# Antibody variants against the MerR-type domain of CueR

The target is the MerR-type helix-turn-helix domain of the Bacillus subtilis transcriptional regulator CueR: TYRISELAALAGVTKRTVDYYTNLGLLTPARSCSNYRYYDENALKRLIFIVDCKKQRLALSDIKDRLEN

The starting binder is an antibody Fv: VH: QVQLVQSGAEVKKPGASVKVSCKASGYTFDEFFLHWVRQAPGQGLEWMGYINMYNGKPKYNEKFKGKATMTSDTSASTAYMELSSLRSDDTAVYYCARFTPVLDLSEDYWGQGTTVTVSS VL: DIVMTQSPSTLSASVGDRVTITCKASQSVDDYLAWYQQKPGKAPKLLISDASSLQSGVPSRFSGSGSGTEFTLTISSLQPDDFATYFCQQDYSNTYTFGQGTKLEIK

Modelled complex:
């Protein structure tokens, strides 16, 4: 599992970007026995995918559709 | 050019309700949160909550649950906040805002404020 | 809720002075701390994000520092345009709280 700063570093984004996507509903943290956000490998894959799509200037609605398919 | 334009000043009697609008332009409206902040005369800033423009869901400061209702109309790029059961201590300037930058954006944006005055 | 407490509430200073405003959080907010400037009749303006990141167009005499529970805003050489009210704001854990404000007045 990853804390937010670890996930951000692995995906090459800021903690702010990770928080933004989580709060927006595009990332889902893996919750354990605390109030802190932890992320698993699936979240890392999703974040990298979102980042790549935004580099291609895709709208978040298009990215959401791609994540569901 | 990002712009948040709010509806005009309102004068209301206690017990009434008021709905303030905030029209956004110059950015993708459904990719951000739109926050509401109030400021009573001579007082500090108080975060009231936000509306998630991506999914239409609000989040409220617990103090304002039951008082404020935050909604959006994505097709009109407009967010709304309705205040119910107004009291004199609801007199304030109400701002809409897009806080803290995301995805390398470095700027916040604030509406001009809407003055709501509640008096008998 | 996370409570943000600023000190001082009012600060009198002269042009050219170095001033420091402190903001304390009731629990750690990491570096999720912003500083805003507000002049009468105007909306707040973001000065500093992420505790220390100076916003574009903000003069370099403004700086921010701190993490966790204690943060400072420093103006190294006060200018006439700097007389205003200053607020800190936390946005940790998708909650938002402003400090009560510090009014910076001309001496």
């Amino acid at each position: 599992t990853y804390r937010i700063s670890e996930l951000a570093a692995l995906a090459g984004v800021t903690k702010r970007t990770v928080d933004y996507y989580t709060n927006l509903g595009l990332l889902t943290p893996a919750r354990s026995c605390s109030n802190y956000r932890y992320y698993d490998e699936n979240a890392l894959k999703r974040l990298i995918f979102i980042v790549d799509c935004k580099k291609q200037r895709l709208a978040l609605s298009d990215i959401k559709d791609r994540l569901e398919n | 050019q990002v712009q948040l334009v709010q509806s005009g000043a309102e004068v209301k009697k206690p017990g009434a309700s008021v709905k303030v609008s905030c029209k956004a332009s110059g950015y993708t409206f459904d990719e951000f949160f739109l926050h509401w902040v109030r400021q009573a005369p001579g007082q500090g800033l108080e975060w009231m909550g936000y509306i998630n423009m991506y999914n239409g869901k609000p989040k409220y400061n617990e103090k304002f649950k039951g008082k404020a209702t935050m909604t959006s109309d994505t097709s009109a790029s407009t967010a709304y906040m309705e205040l119910s059961s107004l009291r004199s201590d609801d007199t304030a300037v109400y701002y809409c805002a897009r806080f803290t930058p995301v995805l390398d954006l470095s700027e916040d944006y604030w509406g001009q404020g809407t003055t709501v005055t509640v008096s008998s | 809720d996370i409570v943000m407490t600023q000190s001082p509430s009012t600060l009198s200073a002269s042009v050219g002075d170095r001033v420091t405003i402190t903001c304390k959080a009731s629990q750690s907010v990491d570096d999720y701390l912003a500083w805003y400037q507000q002049k009468p009749g105007k909306a707040p303006k973001l000065l500093i994000s992420d505790a220390s990141s100076l916003q574009s167009g903000v003069p370099s005499r403004f700086s921010g520092s701190g993490s966790g529970t204690e943060f400072t805003l420093t103006i190294s050489s006060l200018q006439p345009d700097d007389f205003a009210t200053y607020f800190c704001q936390q946005d940790y854990s998708n909650t938002y709280t402003f400090g009560q404000g510090t009014k910076l007045e001309i001496k």

The site is mostly helical. The heavy chain meets a largely hydrophobic patch around target Tyr20, Leu24 and Leu60, while the light chain faces polar Lys15, Arg16, Asp19 and Asn23. Binder residues are labelled heavy or light and numbered sequentially along each chain. Every statement about binding rests on a predicted interface, with structures and outcomes alike computed rather than measured.

## Design 1

Tyrosine goes in place of heavy Glu31, valine in place of heavy Phe33 and tryptophan in place of heavy Leu103. The glutamate bonds with target Tyr20, Lys54 and Leu60; the phenylalanine lies against Tyr20, Asn23 and Leu24; the leucine meets Thr17 and Tyr21. Predicted affinity is far lower. No reliable pose emerges to show which change is responsible.

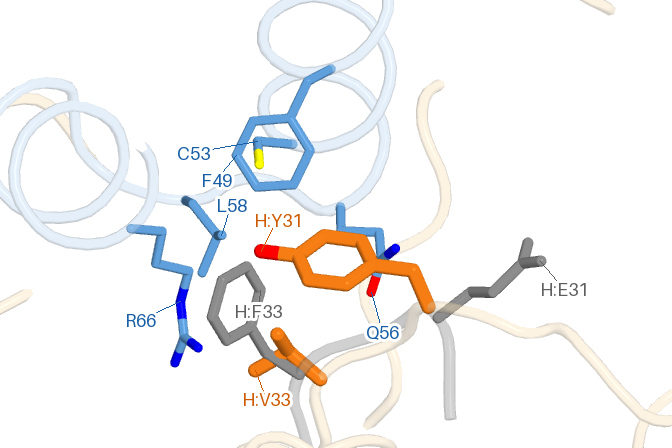
Heavy Tyr31 and Val33 (orange) with the old side chains overlaid (gray), near target Phe49, Cys53 and Gln56 (blue). Only one of the repeated predictions is pictured each time, with dashes for its possible hydrogen bonds; the text follows the consensus of the predictions, so the two can differ.

## Design 2

This design has threonine in place of heavy Glu31, leucine in place of heavy Phe33 and tyrosine in place of light Asp30. Both heavy residues contact target Tyr20, and the aspartate grazes Lys15. Computed binding goes down sharply. The antibody's placement is uncertain, leaving the cause open.

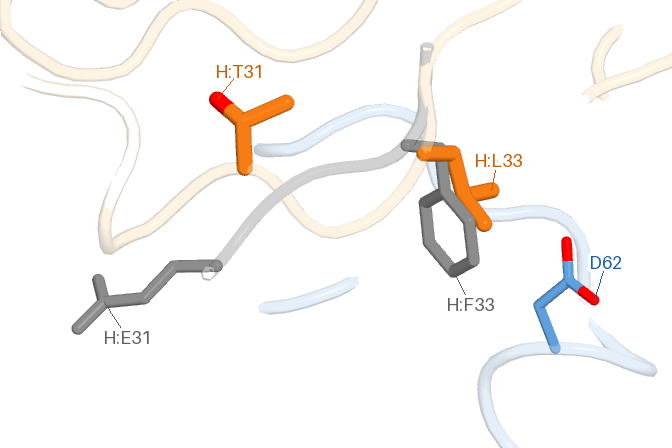
Heavy Thr31 and Leu33, with the old residues overlaid, near target Asp62.

## Design 3

Methionine stands in place of heavy Asn52, tryptophan in place of light Leu33 and tyrosine in place of light Asn94. The asparagines hydrogen-bond to the target's Leu24 backbone and Asn23, respectively; the leucine brushes Arg16. The calculation disfavors the set. Lost hydrogen bonds may contribute, though there is no dependable structure to check.

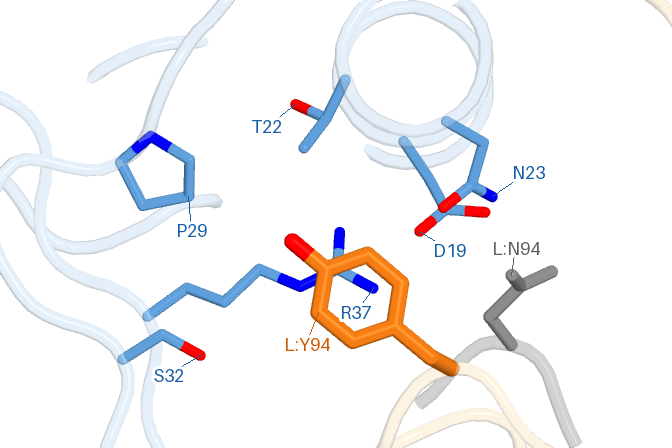
Tyrosine in place of light Asn94, near target Asp19, Asn23 and Arg37.

## Design 4

The changes are arginine in place of heavy Glu31, the salt-bridge partner of target Lys54, and serine in place of heavy Asn52, which bonds to the Leu24 backbone. They are predicted to be damaging. The new contacts are unresolved, but both changes may disturb hydrogen bonds to the target backbone.

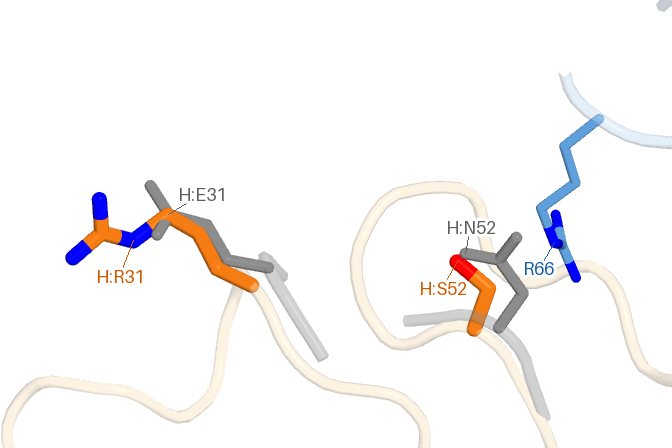
Heavy Arg31 and Ser52, overlaid with their predecessors, near target Arg66.

## Design 5

Alanine goes in place of heavy Thr100, which skims target Arg16, and proline in place of heavy Leu103, which rests on Thr17 and Tyr21. Predicted affinity is higher, and both changes carry forward. The proline meets target Tyr20, while light Asp31 loses its salt bridge to Lys15. Proline restricts the backbone and may steady the loop, although neither change is tested alone.

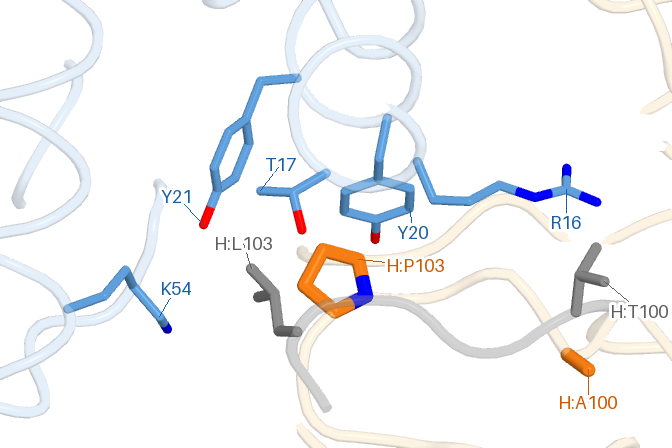
Heavy Ala100 and Pro103 with target Arg16, Thr17, Tyr20 and Tyr21.

## Design 6

Here phenylalanine is in place of heavy Glu31, which bonds with target Tyr20, Lys54 and Leu60, and isoleucine in place of heavy Pro103, which touches Tyr20. Computed binding goes down. The phenylalanine lies against target Ser61 and Lys64, and the isoleucine against Thr17, Tyr20 and Tyr21. This packing apparently cannot make up for the glutamate's bonds or the proline's rigidity.

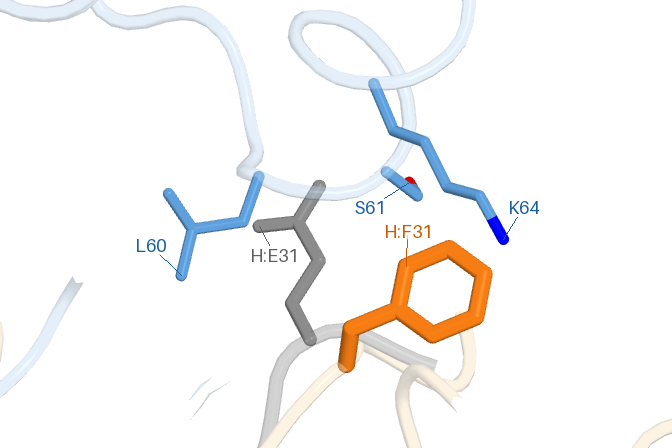
Heavy Phe31 overlaid with Glu31, beside target Leu60, Ser61 and Lys64.

## Design 7

Isoleucine in place of heavy Glu31 accompanies lysine in place of heavy Asn52. The old residues hydrogen-bond to the target backbone at Leu60 and Leu24, respectively. The calculation strongly disfavors the pair. No trustworthy pose results, so loss of those bonds is only a plausible explanation.

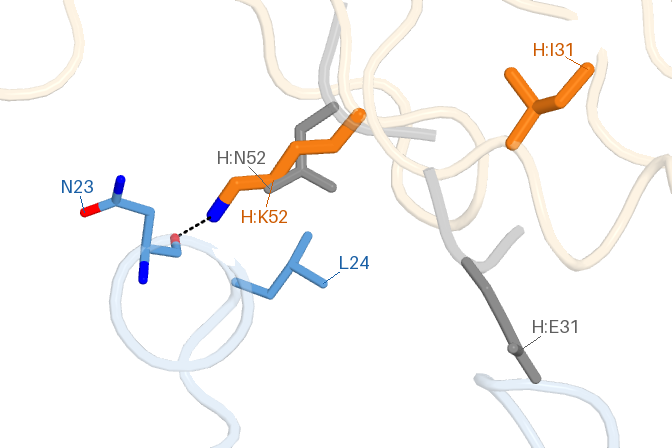
Heavy Ile31 and Lys52, with the old residues superimposed, near target Asn23 and Leu24.

## Design 8

This design puts valine in place of heavy Phe32, glutamine in place of light Tyr32 and tryptophan in place of light Asp91. The phenylalanine's backbone bonds to target Tyr20, the tyrosine contacts Arg16 and Asp19, and the aspartate pairs with Arg16. Predicted affinity is much lower. The geometry is uncertain, but trading charge for bulk beside target Arg16 may be costly.

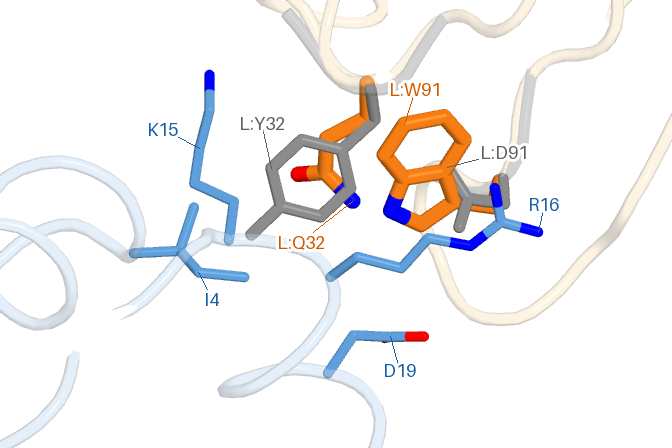
Light Gln32 and Trp91, with the old residues overlaid, near target Lys15, Arg16 and Asp19.

## Design 9

Alanine comes in place of light Gln27, which has no steady target contact, and histidine in place of light Tyr92, which grazes target Asn35. Computed binding is about level, so the best design so far remains Design 5. The histidine settles against Asn35, heavy Tyr54 bonds to the target's Leu60 backbone, and heavy Glu31 and light Asp30 lose salt bridges. Gains and losses may cancel.

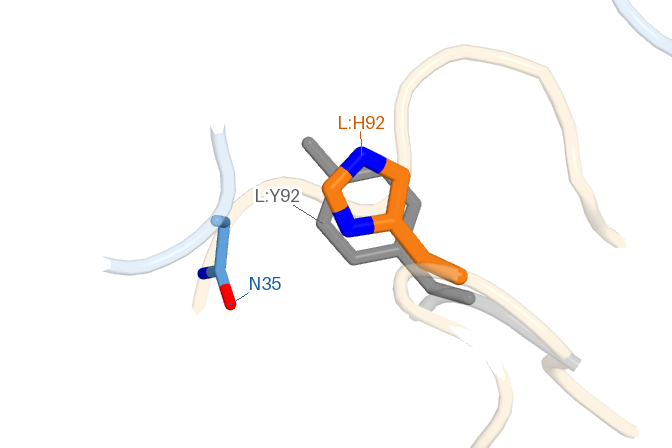
Histidine in place of light Tyr92, beside target Asn35.

## Design 10

Leucine goes in place of heavy Phe33 and phenylalanine in place of heavy Pro103. Both old residues touch target Tyr20, the first also Asn23 and Leu24. The combination is predicted to be severely damaging. With no reliable pose, crowding at heavy position 103 is only a possibility.

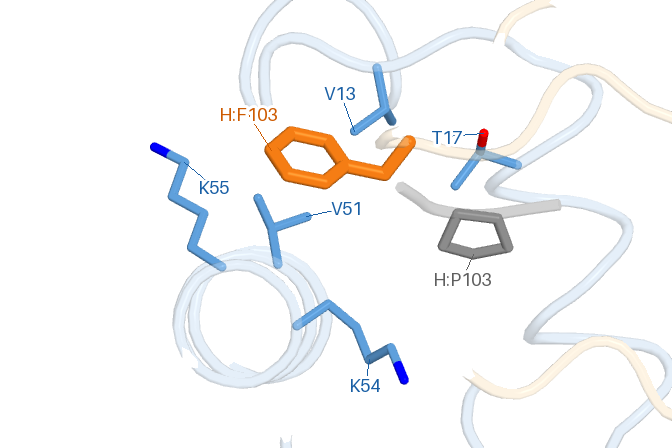
Heavy Phe103 overlaid with Pro103, near target Thr17, Val51 and Lys54.

## Design 11

Phenylalanine stands in place of heavy Asn52, which touches and bonds to target Leu24, and glutamate in place of heavy Asp104, which just reaches Lys54. Computed binding goes down steeply. The complex is poorly defined, though a ring plausibly fits badly where a small amide meets the backbone.

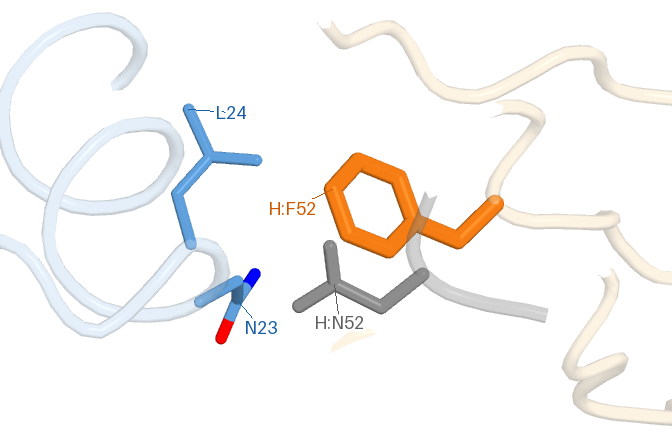
Phenylalanine in place of heavy Asn52, near target Asn23 and Leu24.

## Design 12

The changes are valine in place of heavy Glu31, aspartate in place of heavy Tyr54 and threonine in place of light Asn94. Both heavy residues contact target Leu60, the tyrosine also covers Leu24, Leu26 and Lys64, and the asparagine meets Asn23. Predicted affinity is far lower. New contacts cannot be assigned, but a charge among leucines is probably unfavorable.

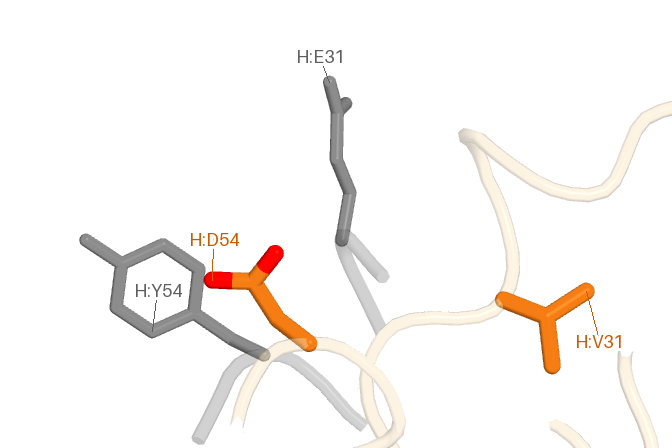
Heavy Val31 and Asp54 overlaid with the old residues, with no target residue close enough to draw.

## Design 13

Leucine is in place of heavy Asn55, which brushes target Leu24, and glutamate in place of light Asp50, which forms a salt bridge with Arg16. The design is disfavored by the calculation. Each new residue packs against the same partner, but the salt bridge disappears and heavy Pro103 leaves target Tyr20. The longer acid may misplace its charge.

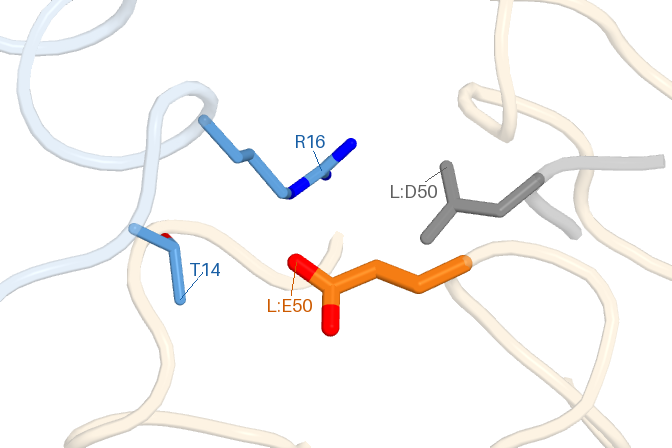
Glutamate in place of light Asp50, with target Thr14 and Arg16.

## Design 14

The heavy chain takes glycine in place of Met53, leucine in place of Tyr54 and proline in place of Ala100. Only the tyrosine has steady target contacts, with Leu24, Leu26, Leu60 and Lys64. Computed binding goes up greatly, and all three changes carry forward. The leucine keeps those contacts and adds Ser61. It may fit the target's leucines better, while glycine and proline, still without steady contacts, may help through loop shape.

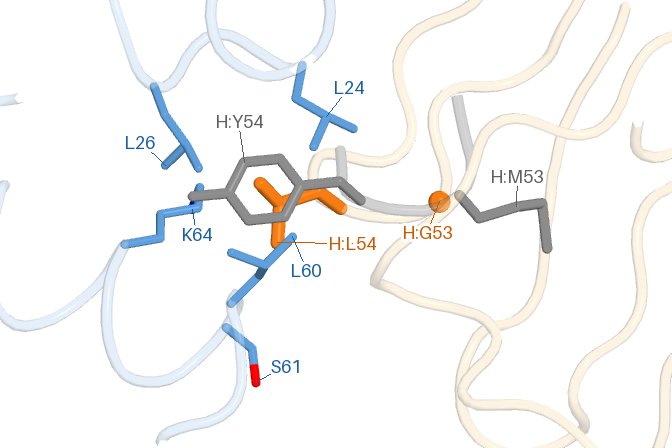
Heavy Gly53 and Leu54 with target Leu24, Leu26, Leu60, Ser61 and Lys64.

## Design 15

Leucine goes in place of heavy Phe33, which covers target Tyr20, Asn23 and Leu24, and glycine in place of heavy Pro101, which rests on Arg16. The pair is predicted to be advantageous and is kept. The leucine retains only Leu24, and the glycine skims Arg16 and Tyr20. Heavy Val102 gains packing against target Tyr20 and light Tyr32 against Asp19, while heavy Glu31 loses its salt bridge. Smaller residues may let neighbors settle, but the contacts do not clearly explain the gain.

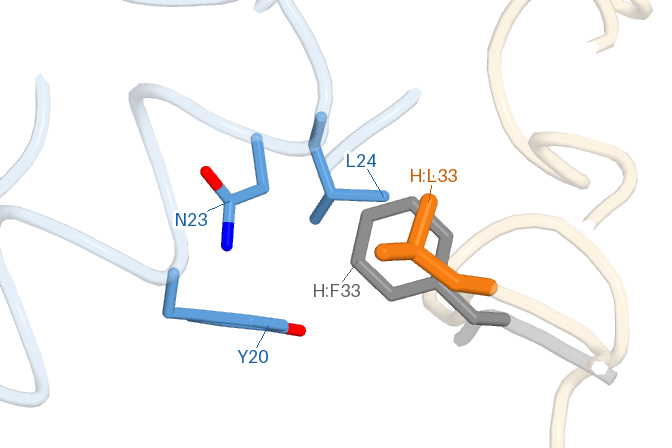
Leucine in place of heavy Phe33, with target Tyr20, Asn23 and Leu24.

## What this target wants

Design 15 ranks best overall, with far higher predicted affinity than the start: VH: QVQLVQSGAEVKKPGASVKVSCKASGYTFDEFLLHWVRQAPGQGLEWMGYINGLNGKPKYNEKFKGKATMTSDTSASTAYMELSSLRSDDTAVYYCARFPGVPDLSEDYWGQGTTVTVSS VL: DIVMTQSPSTLSASVGDRVTITCKASQSVDDYLAWYQQKPGKAPKLLISDASSLQSGVPSRFSGSGSGTEFTLTISSLQPDDFATYFCQQDYSNTYTFGQGTKLEIK

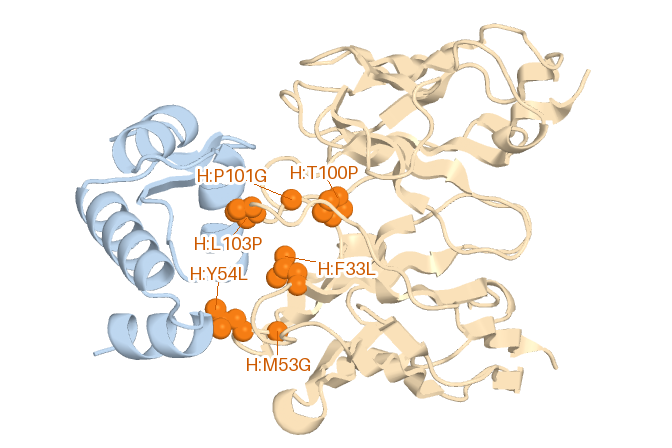
The final complex, with the target pale blue, the binder pale orange and side chains that differ from the start as orange spheres.

The predictions favor hydrophobic packing flanked by hydrogen bonds to the target backbone. Heavy Leu54 covers target Leu24, Leu26 and Leu60, while heavy Val102 and Pro103 lie against Tyr20. Heavy Glu31 and Asn52 supply the bonds, at Leu60 and Leu24. Every design replacing either fares worse, though always alongside other changes; the glutamate's salt bridge to Lys54 appears dispensable.

On the light chain, they favor short acids, Asp50 and Asp91, at target Arg16, and an aromatic hydrogen-bond donor, Tyr32, at Asp19. Light Asp30 pairs with target Lys15, and light Asn94 meets Asn23.

Heavy Leu33 appears in two strongly disfavored designs as well as the best, so its surroundings seem to matter. With the caution that no change is isolated, the predictions argue against large aromatics at heavy 52, heavy 103 or light 91, a negative charge at heavy 54, and a longer acid at light 50.